# A minibinder for the archaeal protein ACR

Target, ACR from Archaea: MDFEFSYNGKRLSLDVKRLGKFSRGIGLMFKSSPKILLFDFGREVNLSIHSYFVFFPFLAFWLDDKNRVLDWKIVRPFESGIRPHVHYRRLVEVPLTEENRKIELFFRRQGKV

Starting binder: DFKEKQKKAAEEYLKNPDDPEAYKIYREKSADVFYAFLREFKDFGEEEVEEMKKNFEEYQNMSPKELKKYLKNLN

In silico complex, binder last:
């Protein structure tokens, strides 16, 4: 599905696979052909995610109820305790493949401090 | 420990990726690491555990060629 969001006033769209409400970053575990995943928690949460048994790095970005990016991080394989600095409503996980290079570069250019 | 064990197993396999014995050894070691993880982290819900096992089964069915390509992304 096409998912629209905004970061620093710029609107973007990604083709995402929407997961059910009980998935917590598990959708990339052991995947050979990973897709961009959208998690919608239906409420504000402060849950951490992990990358145990994820064999590739991915971009995680966290969204508010209006789909504005609150924070983002590059997650490496087999990490834990990964969370944004604020509560969030949605999470997008973008595998760092050649196909996704443009979105990766966009986030890196935003100058995260 | 899980990270190091899994990474070491993958590195050993990638030294001889065309060897059927190396493939068998990797699959055994990788399974041992995953099930040790499940035993240590028992606070996952039933649906989450089932999803993890489903993904693990797909992973276990990768051919040697698919696995070789997949593991190169680890680094």
């Amino acid at each position: 599905m096409d998912f629209e969001f905004s970061y620093n006033g710029k609107r973007l769209s990604l083709d995402v696979k929407r997961l059910g409400k009980f998935s917590r970053g598990i959708g990339l575990m052991f995947k050979s052909s990973p897709k961009i995943l959208l998690f919608d928690f239906g409420r504000e949460v402060n849950l951490s995610i992990h990358s145990y048994f994820v064999f590739f790095p991915f971009l995680a970005f966290w969204l508010d109820d209006k789909n504005r990016v609150l924070d983002w991080k590059i997650v490496r394989p087999f990490e834990s305790g990964i969370r944004p600095h604020v509560h969030y409503r949605r999470l997008v996980e973008v595998p760092l493949t050649e196909e996704n290079r443009k979105i990766e570069l966009f986030f890196r250019r935003q100058g995260k401090v | 420990d899980f990270k190091e064990k899994q990474k070491k197993a993958a590195e050993e396999y990638l030294k001889n990726p065309d060897d059927p014995e190396a493939y068998k050894i990797y699959r055994e070691k990788s399974a041992d690491v995953f099930y040790a993880f499940l035993r240590e982290f028992k606070d996952f819900g039933e649906e989450e555990v089932e999803e993890m096992k489903k993904n693990f089964e797909e992973y276990q069915n990768m051919s040697p060629k698919e696995l070789k390509k997949y593991l190169k992304n680890l680094n």

Every structure and every change in binding described here comes from computation, and none has been observed in an experiment.

## Around the target's F30, F55 and F78

Q: The binder's L74, in helix 4, rests against target F55, P77 and F78. What does L74A do?

A: The variant ranks lower, and no reliable bound arrangement emerges. Alanine is probably too short to cover this nonpolar patch. The starting design remains the parent, the design each new variant is built on and compared with.

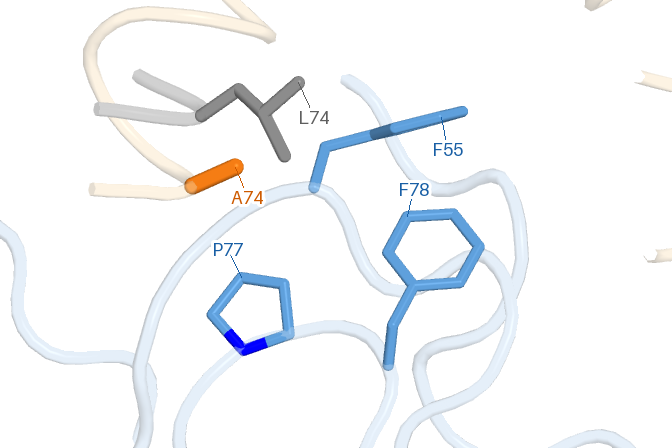
L74A beside target F55, P77 and F78, with the old side chain gray, the new one orange and target residues blue. Throughout, dashed lines are the polar contacts of just the one model drawn; the text goes by what most predictions agree on, which may be fewer bonds.

Q: The binder's S30, in helix 2, has no lasting contact with the target. How does S30T fare?

A: It is predicted to bind better and becomes the parent. T30 only grazes target F30, while binder F44 gains target H50 and binder L71 leaves target F55. The extra methyl group may adjust the packing, but the contacts offer no clear explanation.

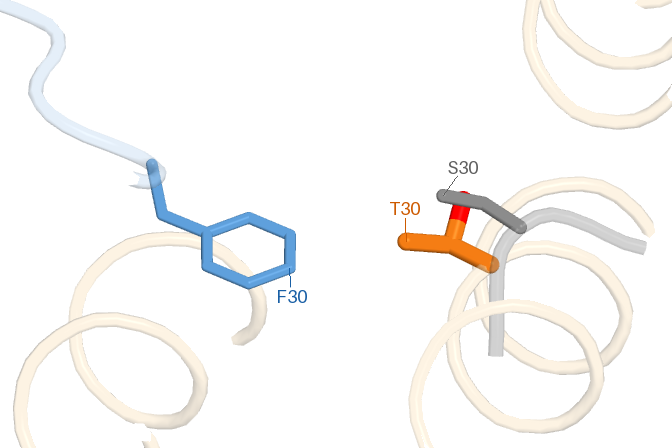
S30T beside target F30.

Q: Binder F2 in helix 1 brushes target Y52 and F78, and E51 in helix 3 lies against target I26. Y70 in helix 4 touches target S32 and F55 and hydrogen-bonds to the target's K31 backbone. What follows from F2Y, E51L and Y70F together?

A: This variant outperforms the parent in silico and replaces it. Y2 settles against target F78, L51 spans target F22 and I26, and F70 keeps its packing without the hydrogen bond. Better cover of greasy surface is a plausible cause, though no single substitution can claim the credit.

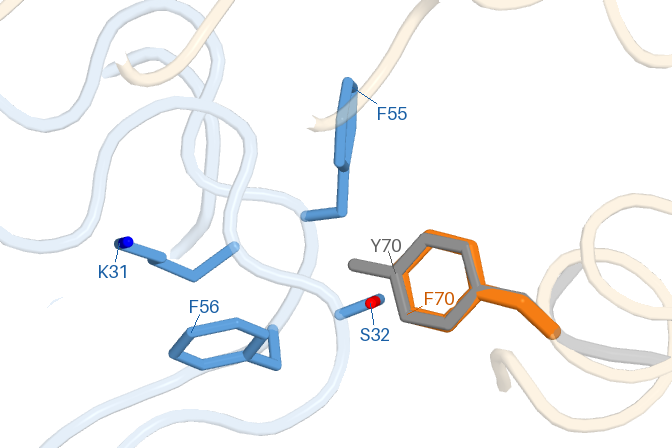
Y70F with target K31, S32, F55 and F56.

Q: Binder Q6 in helix 1 touches target F78, Y59 in helix 3 touches target F30 and F55, and N73 in helix 4 has no steady partner. What about Q6F, Y59F and N73K?

A: The combination ranks lower and is dropped. F6 reaches target F30, F53 and F55, F59 keeps the tyrosine's partners, and K73 skims target F55, F56 and P77. The salt bridge from binder E58 to target K31 disappears. These mixed changes do not identify a culprit.

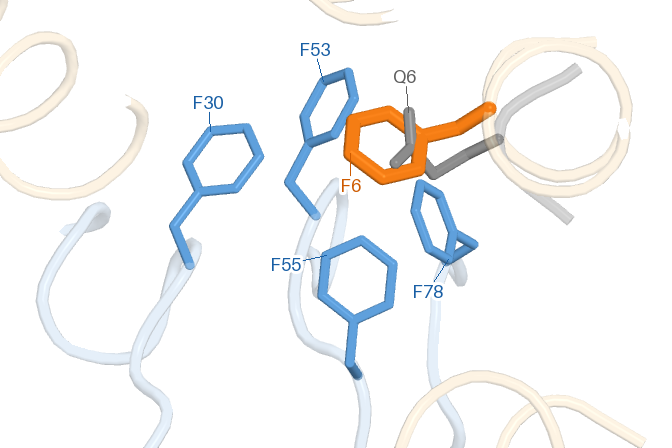
Q6F among target F30, F53, F55 and F78.

## Helix 3 and the target's F22 to K31

Q: Binder K3 in helix 1 leans on target F78. In helix 3, E47 brushes target F22, and L51 covers target F22 and I26. What comes of K3Q, E47R and L51M?

A: Predicted binding is about unchanged, so the parent stays. Q3 still meets target F78, while R47 and M51 both lie against target F22. Any long side chain may supply enough hydrocarbon here, or gains and losses may cancel.

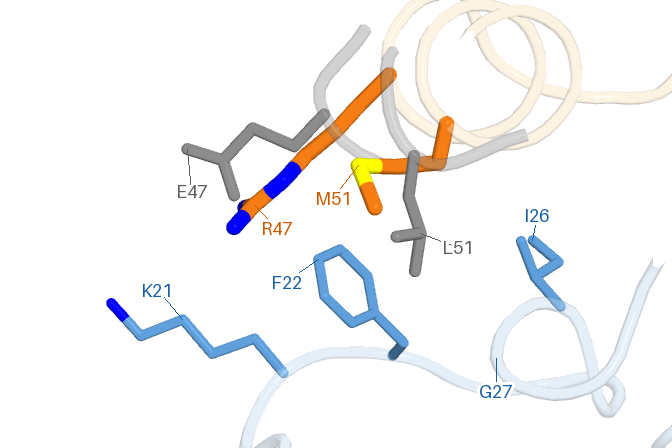
L51M and E47R near target K21, F22 and I26.

Q: The binder's N55, in helix 3, hydrogen-bonds to target K31 and to the backbone of target I26 and M29. What is the effect of N55Q?

A: It underperforms in silico and is set aside. Q55 lies against target F30 without those bonds, and binder Y2 loses target F78. The amide is the same, so the longer side chain probably fits this spot poorly.

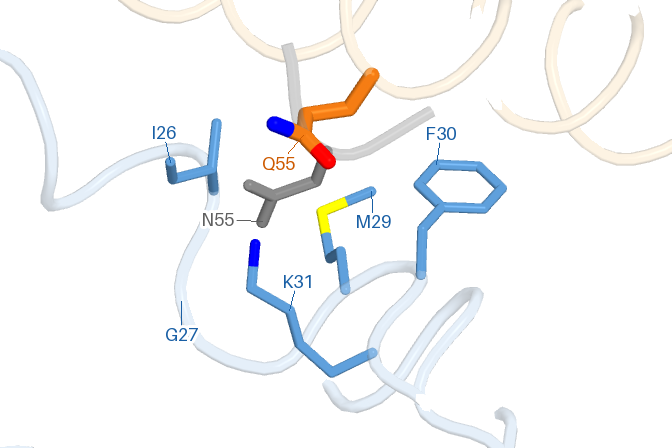
N55Q with target I26, M29, F30 and K31.

Q: Binder L51 covers target F22 and I26, E58 in helix 3 pairs with target K31, and F70 touches target S32 and F55. Where do L51D, E58G and F70I lead?

A: The variant ranks far lower and is discarded. The binder sits differently: D51 hardly reaches target I26, G58 has no partner, and I70 keeps only target F55. A charge beside nonpolar residues, a helix-weakening glycine and the loss of a ring could each contribute.

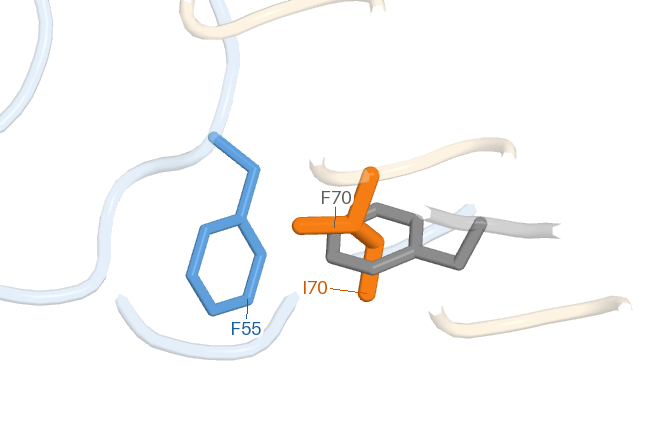
F70I near target F55, with the old binder laid onto the new pose.

## The aromatic face and its rim

Q: In the binder's helix 2, V33 touches target F53, and F37 touches target Y52 and F53. Binder Y59 meets target F30 and F55. What happens with V33E, F37R and Y59K?

A: Predicted binding is far worse, with no dependable placement on the target, and the parent is kept. The likely reason is that burying charges against aromatic rings strips away their water without supplying an opposite charge.

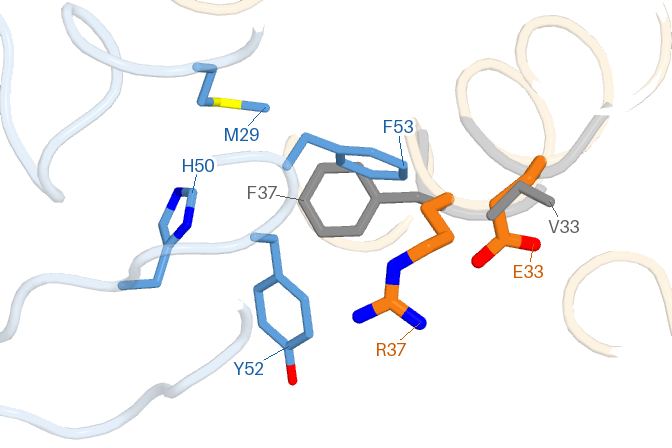
F37R and V33E near target M29, H50, Y52 and F53, with the variant laid onto the parent's pose.

Q: Binder D43, in a loop, has no steady target contact. M52 in helix 3 lies against target I26 and M29, and E58 pairs with target K31. How do D43E, M52K and E58D fare?

A: They rank far lower, give no trustworthy complex and are dropped. M52K is the natural suspect, since it brings a charge to nonpolar partners, but it is not tested alone.

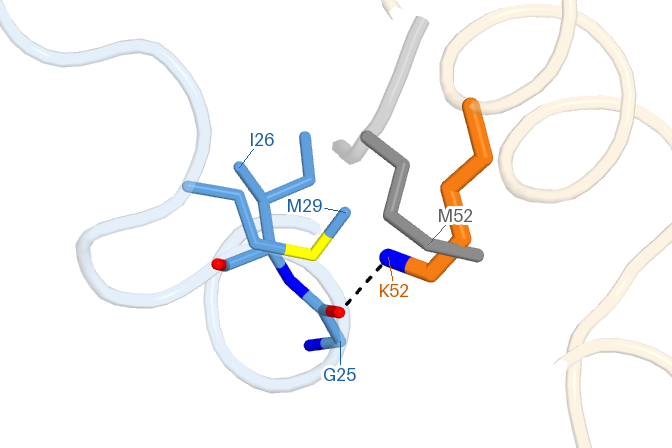
M52K near target G25, I26 and M29.

Q: Along the binder's helix 3, E47 brushes target F22, N55 hydrogen-bonds to target I26, M29 and K31, and Y59 meets target F30 and F55. What do E47A, N55Q and Y59M bring?

A: This variant underperforms by a wide margin in silico, so the parent stands. The binder repositions, with A47 out of contact, Q55 against target F30, and M59 against target F30, F53 and F55. N55Q is already unfavorable alone, and trading a rigid ring for flexible methionine may add to the cost.

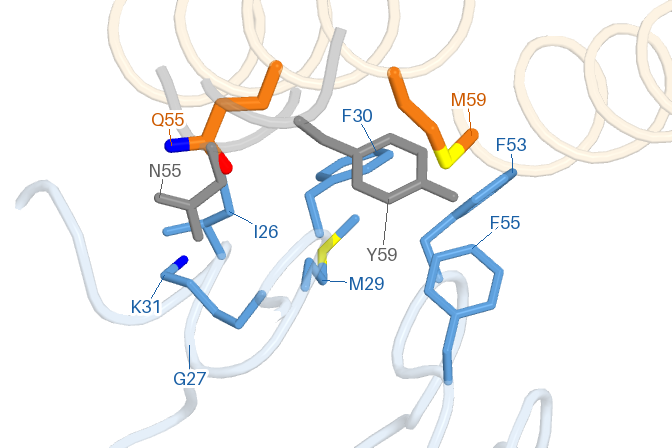
N55Q and Y59M with target I26, M29, F30, K31, F53 and F55.

Q: The binder's E48, in helix 3, hydrogen-bonds to target S23, including its backbone, and touches target I26. What does E48H change?

A: It ranks about level with the parent and is not adopted. H48 gives up those contacts and merely grazes target R24. The glutamate's bonds may be worth little overall, as is common where water competes for them.

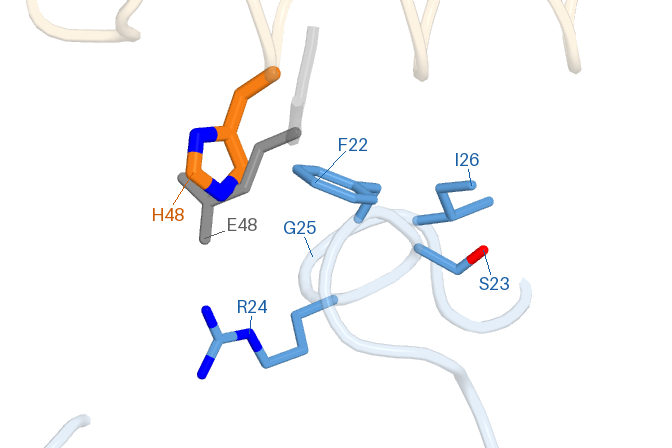
E48H beside target F22, S23, R24 and I26.

Q: The binder's F41, in a loop, only brushes target Y52. What is the result of F41A?

A: It is predicted to bind worse and is dropped. A41 has no steady contact, and the binder moves, its Y2 and Q6 leaving target F78 and its F34 leaving target F30. The ring may support the binder's own shape more than it grips the target.

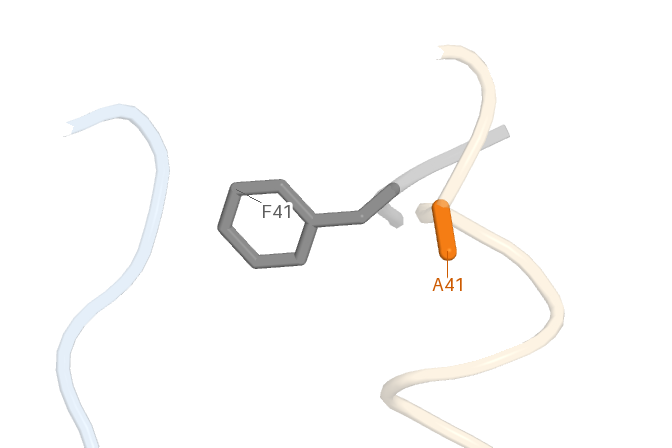
F41A, with the old binder laid onto the new pose and no target residue near enough to draw.

## The binder's helices across the site

Q: Binder L51 covers target F22 and I26, M52 meets target I26 and M29, and L74 touches target F55. What about L51F, M52Q and L74E?

A: The variant ranks far lower, lacks a credible bound structure and is not kept. Polar groups at binder positions 52 and 74 probably spoil separate hydrophobic patches, while the part played by F51 is unknown.

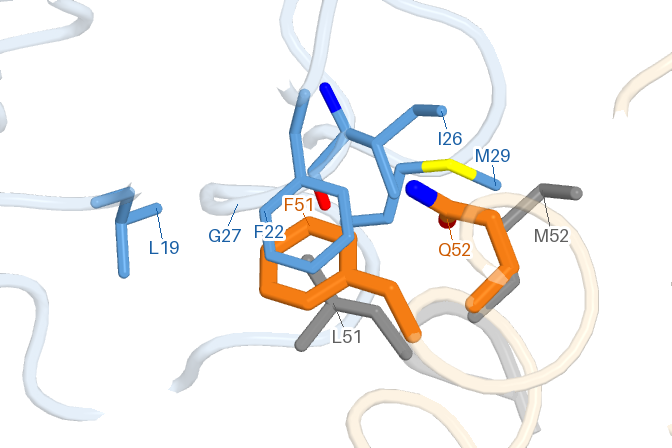
M52Q and L51F near target F22, I26 and M29, with the variant laid onto the parent's pose.

Q: Binder F34 in helix 2 contacts target F30 and F53, F37 contacts target Y52 and F53, and Y59 contacts target F30 and F55. How do F34W, F37E and Y59E do?

A: They are predicted to bind far worse, with no convincing docked arrangement, and the parent stays. Negative charges at binder positions 37 and 59 appear no more welcome than positive ones, although the bulkier tryptophan could also interfere.

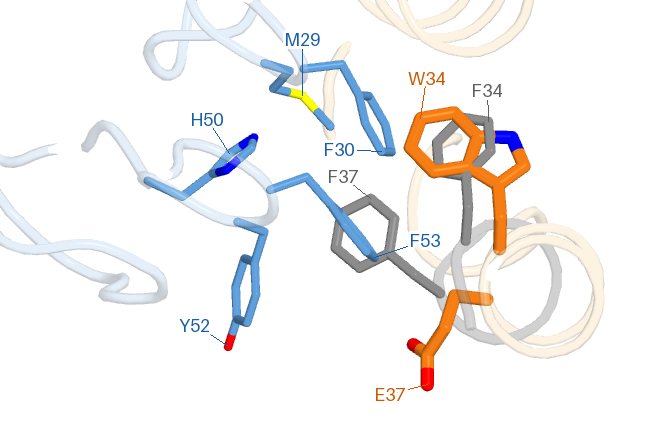
F34W and F37E near target F30, H50, Y52 and F53, with the variant laid onto the parent's pose.

Q: The binder's Y23, in helix 2, makes no steady contact with the target. What does Y23K do?

A: It ranks lower and is set aside. K23 also stays clear of the target, yet binder N55 loses its bonds to the backbone of target I26 and M29, while binder F37 gains target M29 and H50. The effect is presumably indirect.

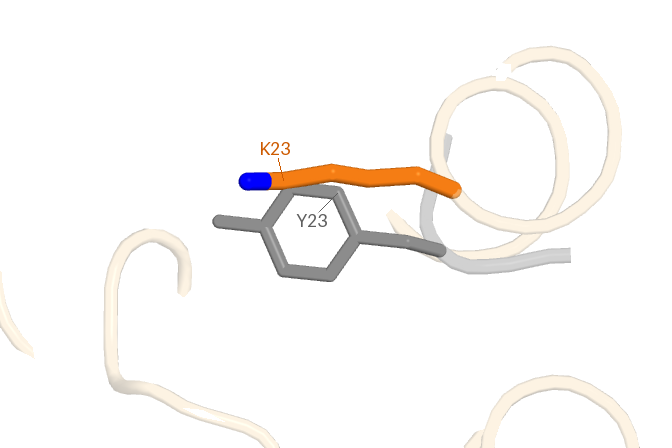
Y23K, with the old binder laid onto the new pose and no target residue near enough to draw.

Q: Binder Y2 rests on target F78, L51 covers target F22 and I26, and N55 hydrogen-bonds to target I26, M29 and K31. What follows from Y2F, L51A and N55A?

A: The variant matches the parent in silico without replacing it. F2 and A51 make only light contact, and A55 lies against target F30. The asparagine's bonds thus seem dispensable in this combination, which suggests that glutamine's trouble is its size.

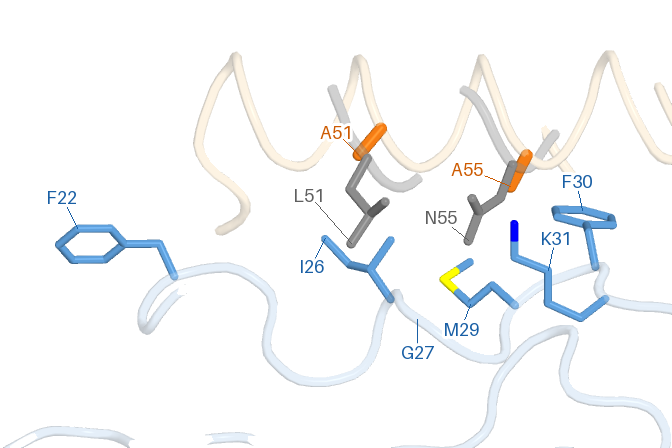
N55A and L51A with target F22, I26, M29, F30 and K31.

Q: Binder F37 touches target Y52 and F53. In the binder's loops, D43 has no steady partner and M62 touches target S32. Where do F37I, D43E and M62Q lead?

A: Predicted binding is far worse, and the variant is dropped. The binder sits differently, and although I37 keeps the ring's partners, neither E43 nor Q62 holds the target. Branched isoleucine may be a poor stand-in for a flat ring, but the loop substitutions could share the blame.

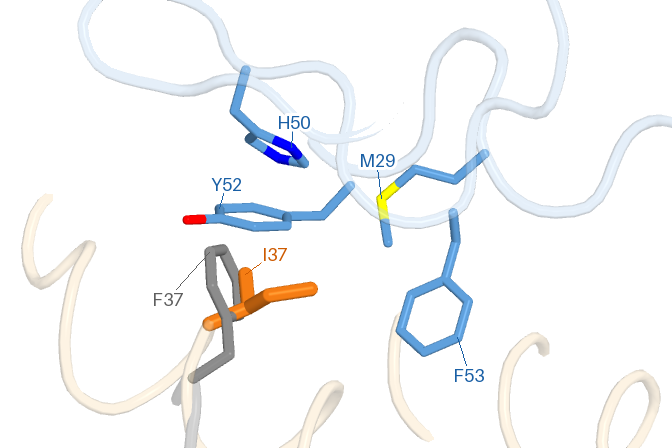
F37I near target M29, H50, Y52 and F53, with the old binder laid onto the new pose.

Q: Binder Q6 touches target F78, Y23 has no steady target contact, and Y59 meets target F30 and F55. What happens with Q6F, Y23K and Y59F?

A: The variant outperforms the parent in silico and takes its place. F6 joins target F30, F53 and F55, F59 keeps its partners, and K23 stays out of contact. Fuller aromatic packing may outweigh the lost salt bridge from binder E58 to target K31. Yet Y23K ranks lower alone, as do Q6F and Y59F when joined by N73K, so context matters and the contacts do not explain the reversal.

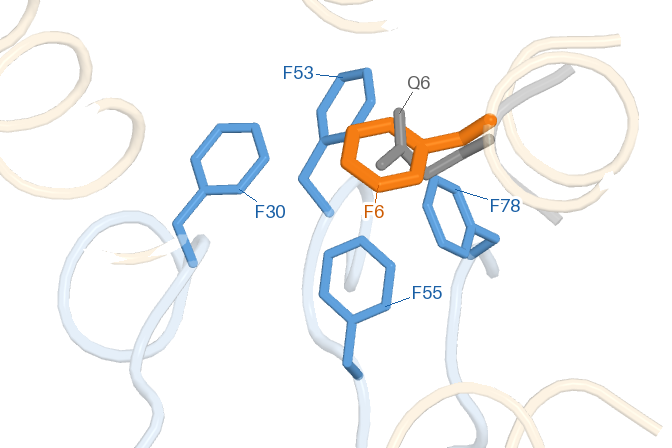
Q6F with target F30, F53, F55 and F78.

## What the target wants

That variant is the best overall and is predicted to bind far better than the starting design. It carries F2Y, Q6F, Y23K, S30T, E51L, Y59F and Y70F.

Final binder: DYKEKFKKAAEEYLKNPDDPEAKKIYREKTADVFYAFLREFKDFGEEEVELMKKNFEEFQNMSPKELKKFLKNLN

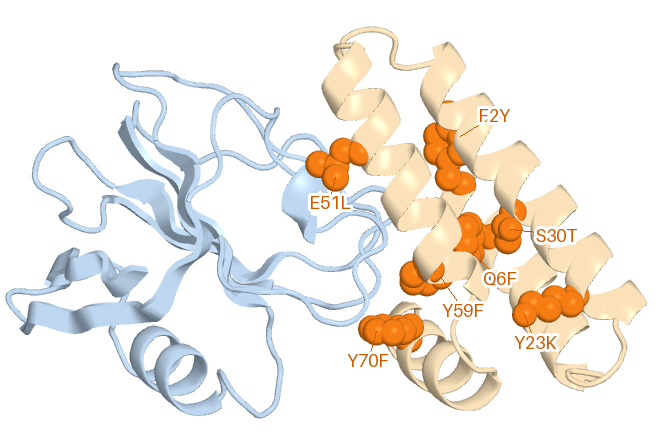
The final complex, with the target pale blue, the binder pale orange and side chains that differ from the start as orange spheres.

The predictions favor a broad nonpolar face against target F30, Y52, F53, F55 and F78. The binder supplies it with rings at positions 2, 6, 34, 37, 56, 59 and 70, helped by V33 and a full-sized hydrophobic side chain at 74. Binder M52 covers target I26 and M29. Much of this evidence comes from grouped substitutions, so it supports the pattern more firmly than any one residue.

Polar contacts appear more negotiable. Binder position 48 accepts histidine, position 55 suits asparagine or, in combination, alanine, and position 51 accommodates leucine, methionine or alanine in the combinations tried. Threonine is favored over serine at binder position 30.

The predictions argue against charged or polar replacements at binder positions 33, 37, 52, 59 and 74, against glutamine at 55, and against trimming L74 or F41 to alanine, even though F41 scarcely meets the target.